# Side-chain replacements in a minibinder against a DUF3889 protein

The target is a DUF3889 domain-containing protein from Bacillaceae, or possibly one domain of it: MNKLSKILSLSLLLCLMIMTMNFQNVKAQQPDYAKWGQMAIGEIKKKYADSEVTEYEYLGRTTVSNSKSRDTFDFVVKKNTEKNIVRVYVFFNPQTNQLINIQTKLIQQ

The starting design is a 71-residue minibinder: MRLTKEQFEEIYEILQSKGLSYDSPELQAIYQFLKEHAPDFSDDEIFFFLFARDRKAMERFYRRYAELLAQ

Backbone model:
């Protein structure tokens, strides 16, 4: 009984979301870092599985060469009482939109 | 328009159950919906909610949303 009502509510919500997306072409797109940010969060959740990820910031895109760019993301991870910033570099080919590699660096301060 | 905690939970469940990727139409629709209905959130905050896929992160996101509405 209650599950049917929830299913109908989810379908209505999705339908409304789809209708708003189709109507609003001007700002329909996610940030251009979305692919790489999803990978960065995945990397953090793997490496810091026993930590709580509490904050996130996109720091920008740097051109390294014609075939290599870098997106940089900071995550705040909490383990017990200790907070650390972990910086994730996502290197990709901007012409092919393919991942090159992901590097992480612990930033304390 | 104001989103309830139950609506955030429903969005979270959709994100988890469907394994939505950054390029799925459903995730793009959810992003647009949050941009329009949670305008005080930055792109970074919305992005984190969408991709962390973590119940604690969802609860922190809702708590921040509720605090912003109370201002």
């Amino acid at each position: 009984m209650n599950k049917l009502s929830k299913i109908l509510s989810l379908s209505l919500l999705l339908c409304l979301m789809i209708m708003t997306m189709n109507f609003q072409n001007v700002k329909a797109q996610q940030p251009d870092y979305a692919k790489w940010g999803q990978m960065a969060i995945g990397e953090i959740k793997k490496k810091y599985a026993d930590s709580e990820v509490t904050e996130y910031e996109y720091l920008g895109r740097t051109t390294v060469s014609n075939s290599k760019s870098r997106d940089t993301f900071d995550f705040v991870v909490k383990k017990n009482t200790e907070k650390n910033i972990v910086r994730v570099y996502v290197f990709f080919n901007p012409q092919t939109n393919q991942l090159i590699n992901i590097q992480t660096k612990l930033i304390q301060q | 328009m104001r989103l309830t905690k139950e609506q955030f939970e429903e969005i979270y469940e959709i994100l988890q159950s469907k394994g939505l990727s950054y390029d799925s139409p459903e995730l793009q629709a959810i992003y647009q919906f949050l941009k329009e209905h949670a305008p005080d959130f930055s792109d970074d905050e919305i992005f984190f909610f969408l991709f962390a896929r973590d119940r604690k992160a969802m609860e922190r996101f809702y708590r921040r949303y509720a605090e912003l509405l109370a201002q």

All structures and outcomes below are computed, and none has been verified by measurement. In the starting complex, binder helix 3 lies across the target helix bearing A34, Q38, I41 and K45 and the strand from E52 to Y58. Binder Y22 and Y31 meet the region around target Q29 to P31, and binder R60 forms a salt bridge with target E52. Each variant is built on the best design so far, called the reference, and compared with it.

(1) The replacement is I to L at position 30, in binder helix 2, where isoleucine has no stable target contact. In silico, affinity is on par with the reference, which stays. Leucine also lacks a stable contact. Binder R60 trades its salt bridge to target E52 and its hydrogen bond to the V53 backbone for a bond to the T54 backbone.

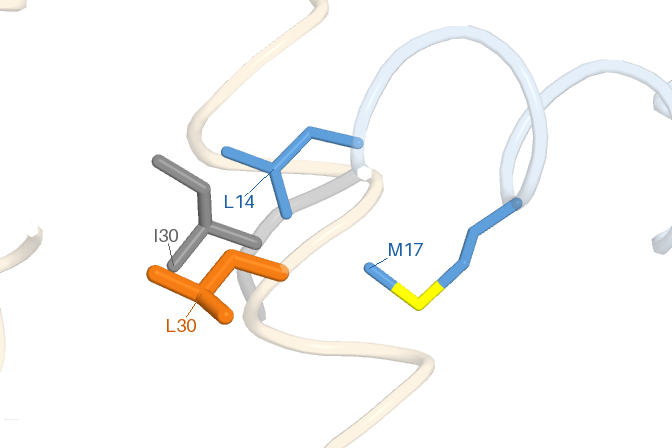
I to L at position 30 with target L14 and M17; in all close-ups the old side chain is gray, the new one orange and target residues blue. Dashes in these pictures mark polar contacts in a single prediction; the text follows the consensus of the predictions, so the two can differ.

(2) This variant has A to S at position 52, in helix 3, where the backbone hydrogen-bonds to target K45. Binding probably persists unchanged, and the reference stands. Serine keeps that bond and adds nothing, as expected of a contact made through the main chain.

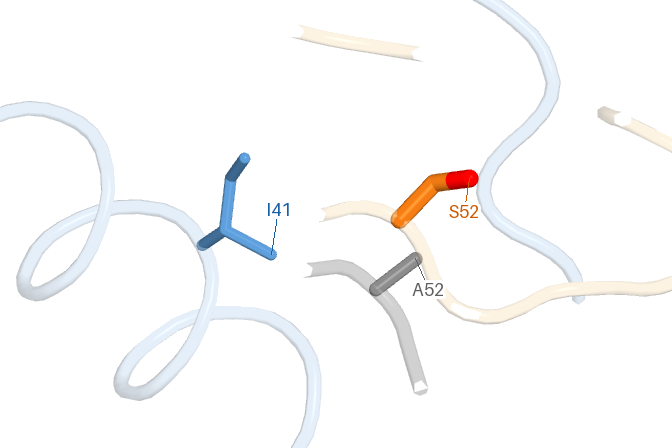
A to S at position 52 with target I41.

(3) Y to L at position 31 alters a helix 2 residue that rests against target Q29, Q30 and P31. Predicted binding is judged far worse, and the variant is dropped. The model cannot place it reliably. A broad aromatic ring probably covers this loop, particularly the proline, better than a shorter, branched side chain.

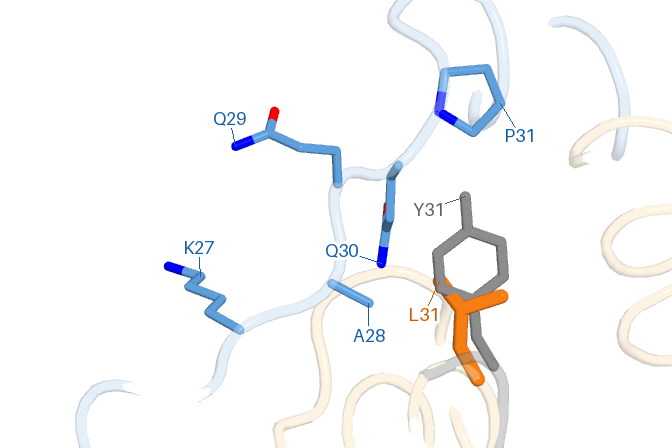
Y to L at position 31 with target K27 to P31.

(4) In helix 1, E to L at position 10 replaces a glutamate that grazes target S9. The prediction shows no change from the reference, which is retained. Leucine settles against S9, but a small polar partner presumably offers little hydrophobic surface to bury.

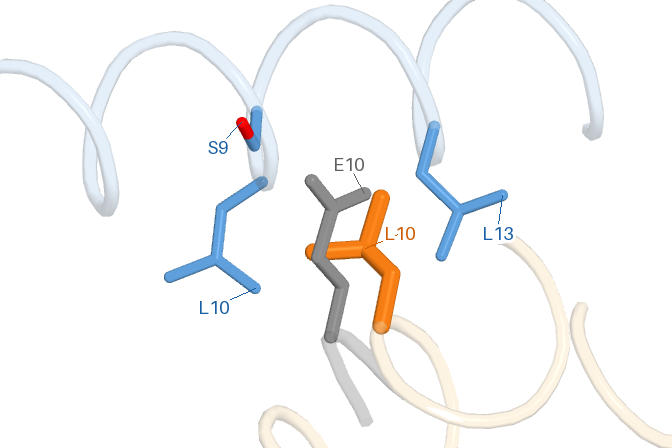
E to L at position 10 with target S9, L10 and L13.

(5) F to A at position 33 removes a helix 2 ring with no persistent target contact. The modelled interface binds no differently, so phenylalanine stays. Alanine only brushes target L16 and T20, and the ring appears dispensable in this reference.

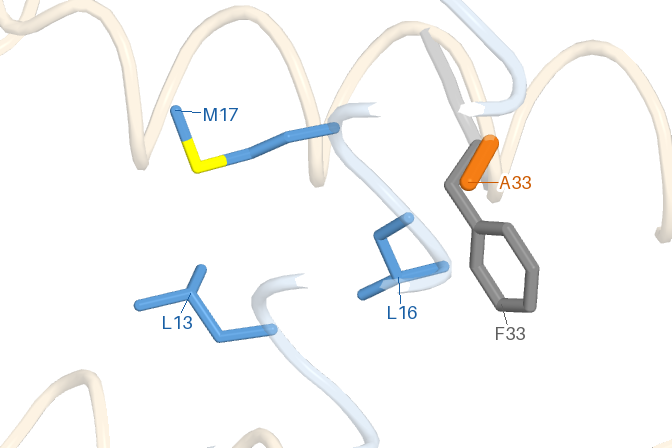
F to A at position 33 with target L13, L16 and M17.

(6) A to T at position 52 returns to the alanine whose backbone bonds to target K45. Computed affinity matches the reference, and the replacement is not kept. The bond survives, while binder A29 loses contact with target M17. Like serine, threonine gains no packing of its own.

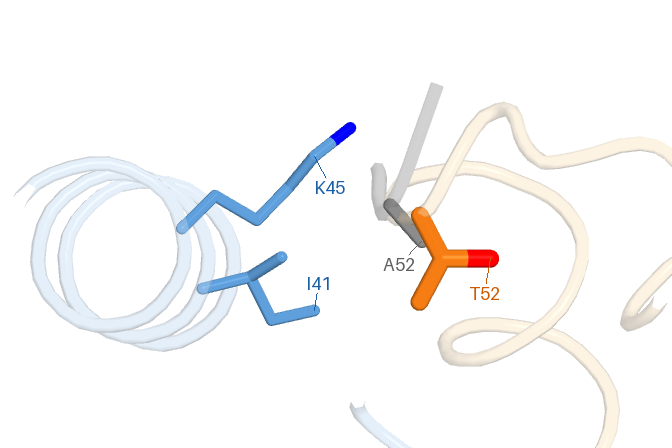
A to T at position 52 with target I41 and K45.

(7) This variant combines Y to Q at position 22 with Q to T at position 28. Binder Y22, in a loop, lies against target A34 and K35 and hydrogen-bonds through its backbone to Q30 and Q38. Binder Q28, in helix 2, skims target Q30. Binding probably deteriorates sharply, and both replacements are discarded. No dependable pose emerges. Losing the well-connected tyrosine is the likelier cause, although the two effects cannot be separated.

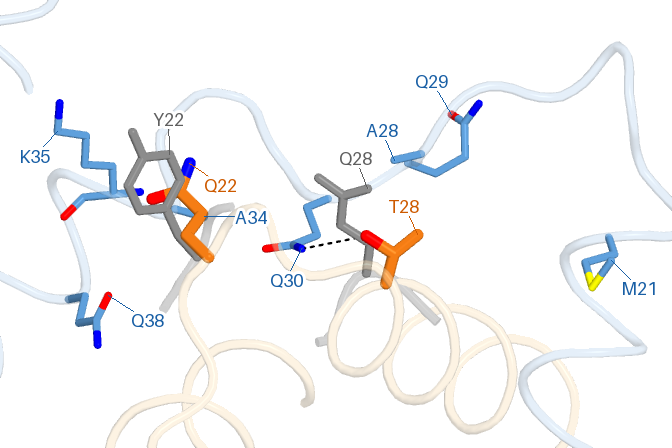
Y to Q at position 22 and Q to T at position 28, with target residues including Q30, A34, K35 and Q38.

(8) F to Q at position 48 changes a helix 3 residue lying on target V53, T54 and Y56. Predicted binding is much weaker, and the reference stands. The binder's placement becomes uncertain, plausibly because a polar amide is a poor cover for the valine and tyrosine on this strand.

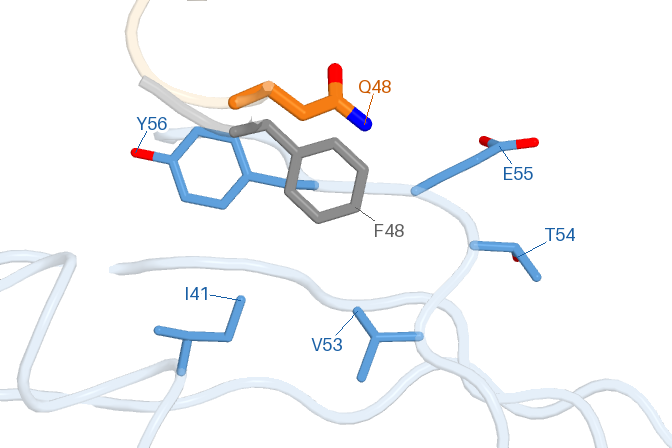
F to Q at position 48 with target I41 and V53 to Y56.

(9) Y to F at position 22 removes only the hydroxyl from the tyrosine against target A34 and K35. The model shows a large regression, with no reliable pose, and tyrosine stays. The contacts do not explain this, since the hydrogen bonds of Y22 use its backbone. The hydroxyl may help shape the binder loop.

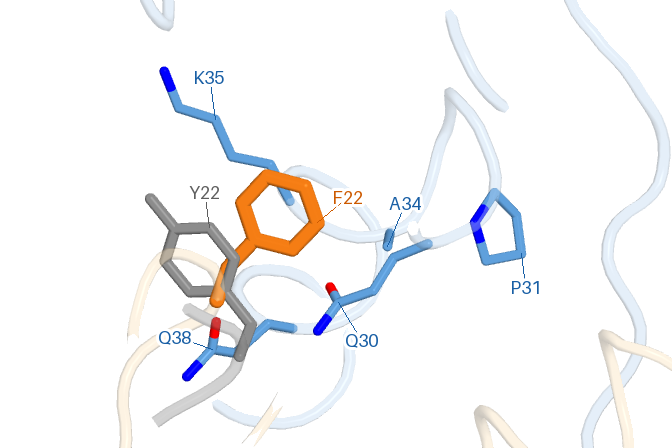
Y to F at position 22 with target Q30, P31, A34, K35 and Q38.

(10) L to Q at position 20 affects a loop residue in marginal contact with target Q38. The variant is predicted to bind worse and is set aside. Its pose is uncertain. So light a contact hardly accounts for the loss, and leucine may instead support the loop that carries binder Y22.

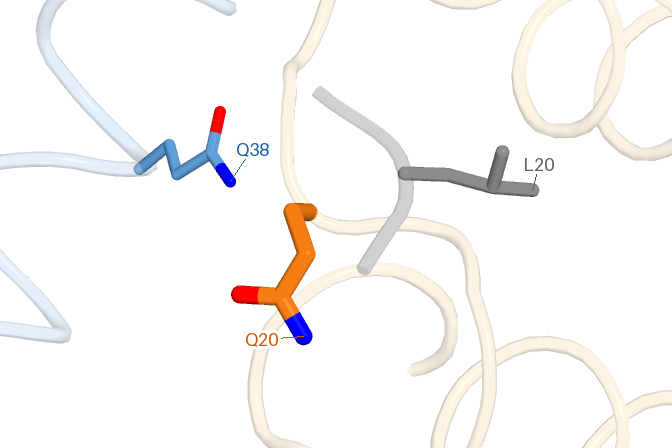
L to Q at position 20 with target Q38.

(11) F to G at position 48 deletes the side chain covering target V53, T54 and Y56. In silico, affinity declines steeply, and the reference is retained. No well-defined complex results. Glycine offers no hydrophobic cover and may also loosen helix 3.

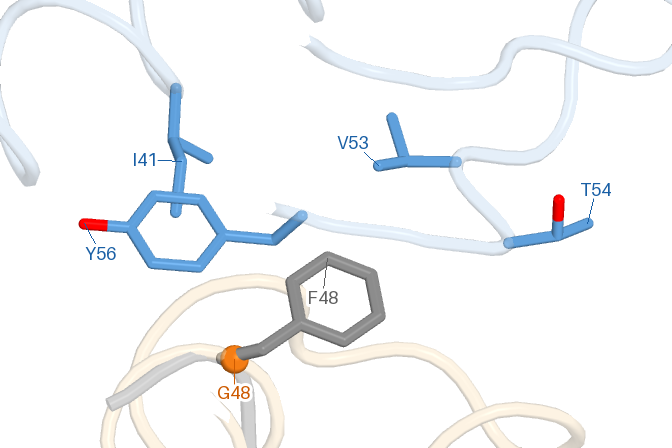
F to G at position 48 with target I41, V53, T54 and Y56.

(12) Y to N at position 22 puts a short amide in place of the ring against target A34 and K35. Binding probably weakens greatly, and the variant is dropped. Again the model finds no trustworthy placement. Together with the phenylalanine result, this suggests that the position needs both ring and hydroxyl.

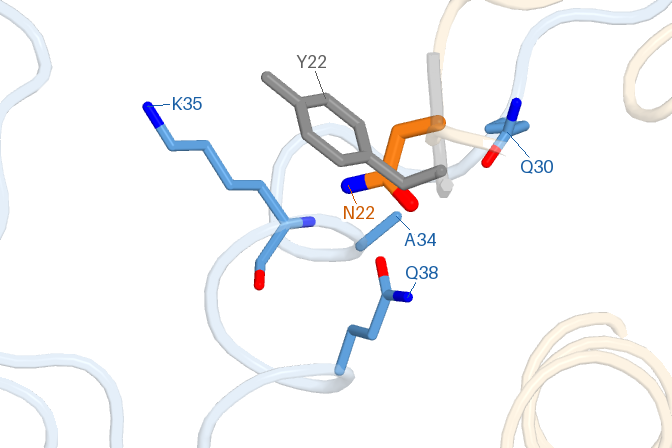
Y to N at position 22 with target Q30, A34, K35 and Q38.

(13) I to P at position 30 replaces the helix 2 isoleucine that has no lasting target contact. Computed binding is far poorer, and isoleucine stays. The pose is unresolved. Proline cannot donate a helical backbone hydrogen bond, so it probably distorts the helix that presents binder Y31.

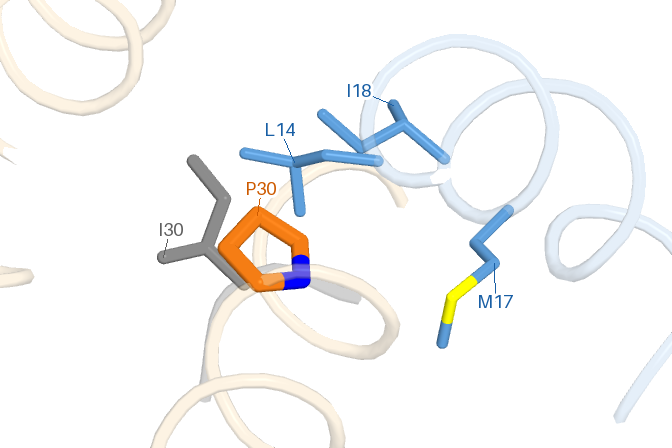
I to P at position 30 with target L14, M17 and I18.

(14) A to L at position 52 enlarges the residue whose backbone bonds to target K45. The prediction is an improvement, and this variant becomes the reference. Leucine keeps the bond and also packs against target I41, K45 and V53. It apparently reaches a hydrophobic patch between helix and strand that alanine, serine and threonine are too short to fill.

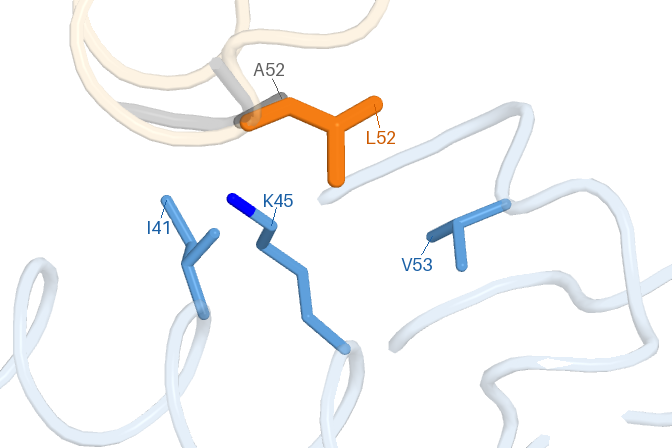
A to L at position 52 with target I41, K45 and V53.

(15) Q to H at position 7, in helix 1, accompanies I to L at position 30. In the current reference, the old residues lightly touch target L12 and L16, respectively. The modelled interface binds better, and both replacements are carried forward. Histidine grazes target L13, and leucine packs against M17. Binder F33 moves from target L16 to M17, and binder I14 gains target L10. Closer packing on this hydrophobic target helix may explain the gain. Neither replacement can be credited alone, as leucine at position 30 was predicted to be neutral in the starting design.

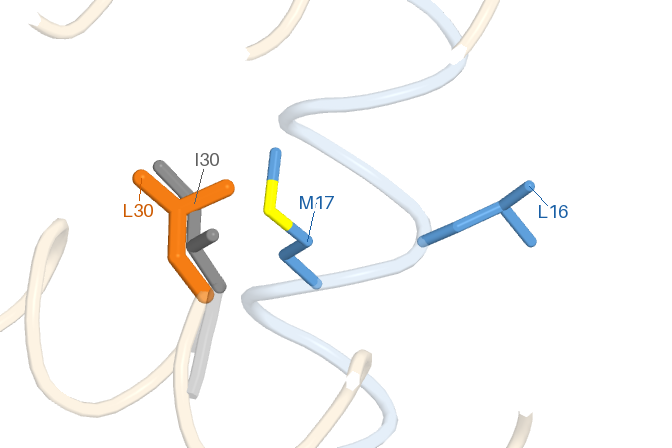
I to L at position 30 with target L16 and M17.

(16) F to L at position 48 replaces the ring that now spans target V53 to Y56. Computed affinity improves, and the variant becomes the reference. Leucine contacts only target E55 and Y56, while binder K56 gains target E52 and binder I14 loses target L10. Unlike glutamine or glycine, leucine preserves hydrophobic cover. Its smaller size may fit better beside binder L52, although the contacts do not establish this.

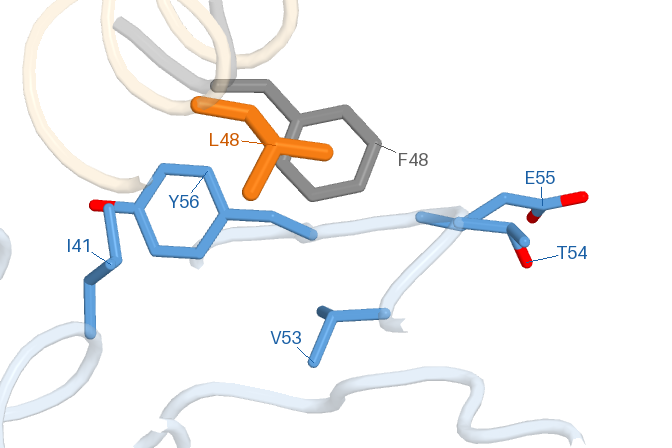
F to L at position 48 with target I41 and V53 to Y56.

(17) S to K at position 21 changes a loop residue that just reaches target Q38. Binding probably deteriorates, and serine stays. Lysine touches Q38 just as lightly. Binder F47 gains target G37, I41 and Y56, but binder Y31 and K35 lose target A28, and Y31 loses its hydrogen bond to the target Q29 backbone. The cost may lie in this looser hold on the target loop.

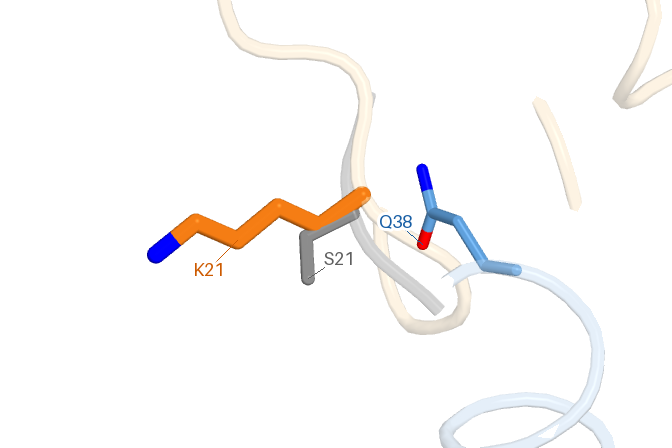
S to K at position 21 with target Q38.

(18) E to R at position 10 is paired with F to N at position 47. Binder E10 now lies against target L10, and binder F47, in helix 3, against target Q30, P31 and A34. Predicted binding is judged worse, and neither replacement is kept. Arginine holds no stable contact, while asparagine touches target P31 and hydrogen-bonds to Y56. The pose shifts, and binder D44 also bonds to target Y56, but binder Y22 loses target A34 and its bond to Q38. The new polar contacts apparently do not offset the lost packing.

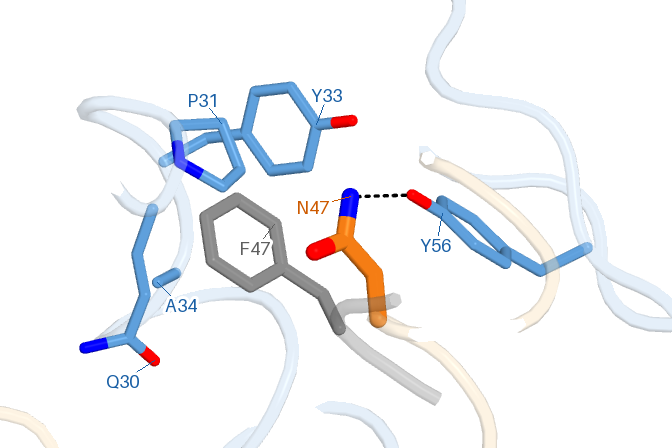
F to N at position 47 with target Q30, P31, Y33, A34 and Y56.

(19) K to R at position 35 is paired with F to N at position 47. Binder K35, in helix 2, rests on target A28, and binder F47 on target Q30, P31 and A34. The model shows a large regression, and the reference stands. Arginine keeps A28, and asparagine again bonds to target Y56 in a shifted pose. Binder Y22 loses its bonds to target Q30 and Q38, and binder D43 leaves target P31. Removing the ring is the suspected cause in both pairs, but it is never tested alone.

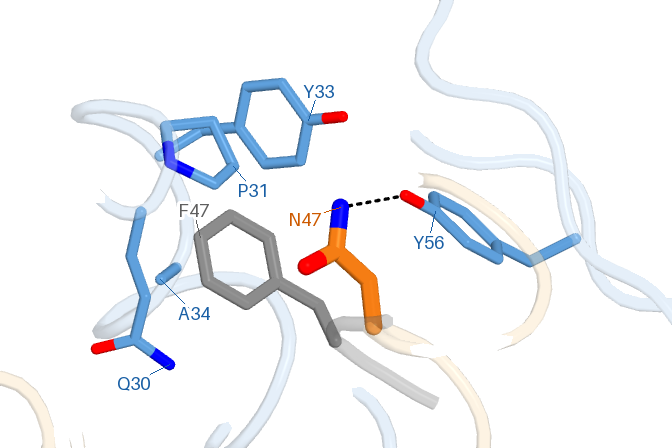
F to N at position 47 with target Q30, P31, Y33, A34 and Y56.

The best design overall is variant 16, which carries Q to H at position 7, I to L at position 30, F to L at position 48 and A to L at position 52. Its interface is modelled with confidence, and it is predicted to bind far better than the starting design.

Its sequence is: MRLTKEHFEEIYEILQSKGLSYDSPELQALYQFLKEHAPDFSDDEIFLFLFLRDRKAMERFYRRYAELLAQ

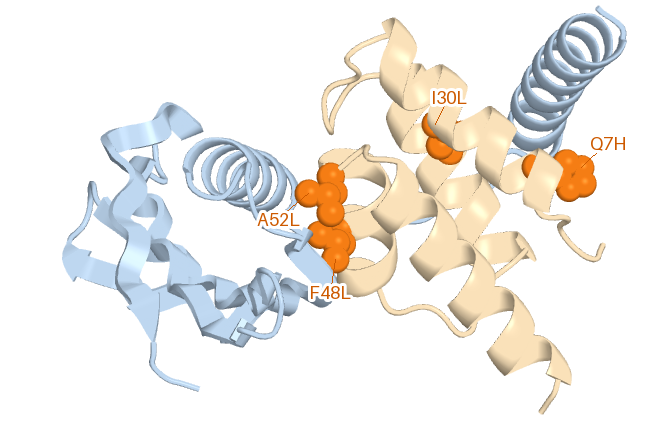
The final complex, with the target pale blue, the binder pale orange and side chains that differ from the start as orange spheres.

For this target, the predictions favor aromatic binder residues around the Q29 to P31 loop and the following helix: tyrosine specifically at position 22, tyrosine at 31 and probably phenylalanine at 47. They favor leucine at 52, against target I41, K45 and V53, and a hydrophobic residue at 48, against target Y56, with leucine preferred once L52 is present. Binder H7 and L30 are favored as a pair beside the target's hydrophobic N-terminal helix. Binder D44 and R60 supply polar contacts to target Y33, E52 and the strand backbone, although neither is varied.

The predictions disfavor glutamine or glycine at binder position 48, leucine at 31, proline at 30, and changes to the loop from 20 to 22, even where its residues make little direct contact. Asparagine at 47 is also suspect, despite the hydrogen bond it adds.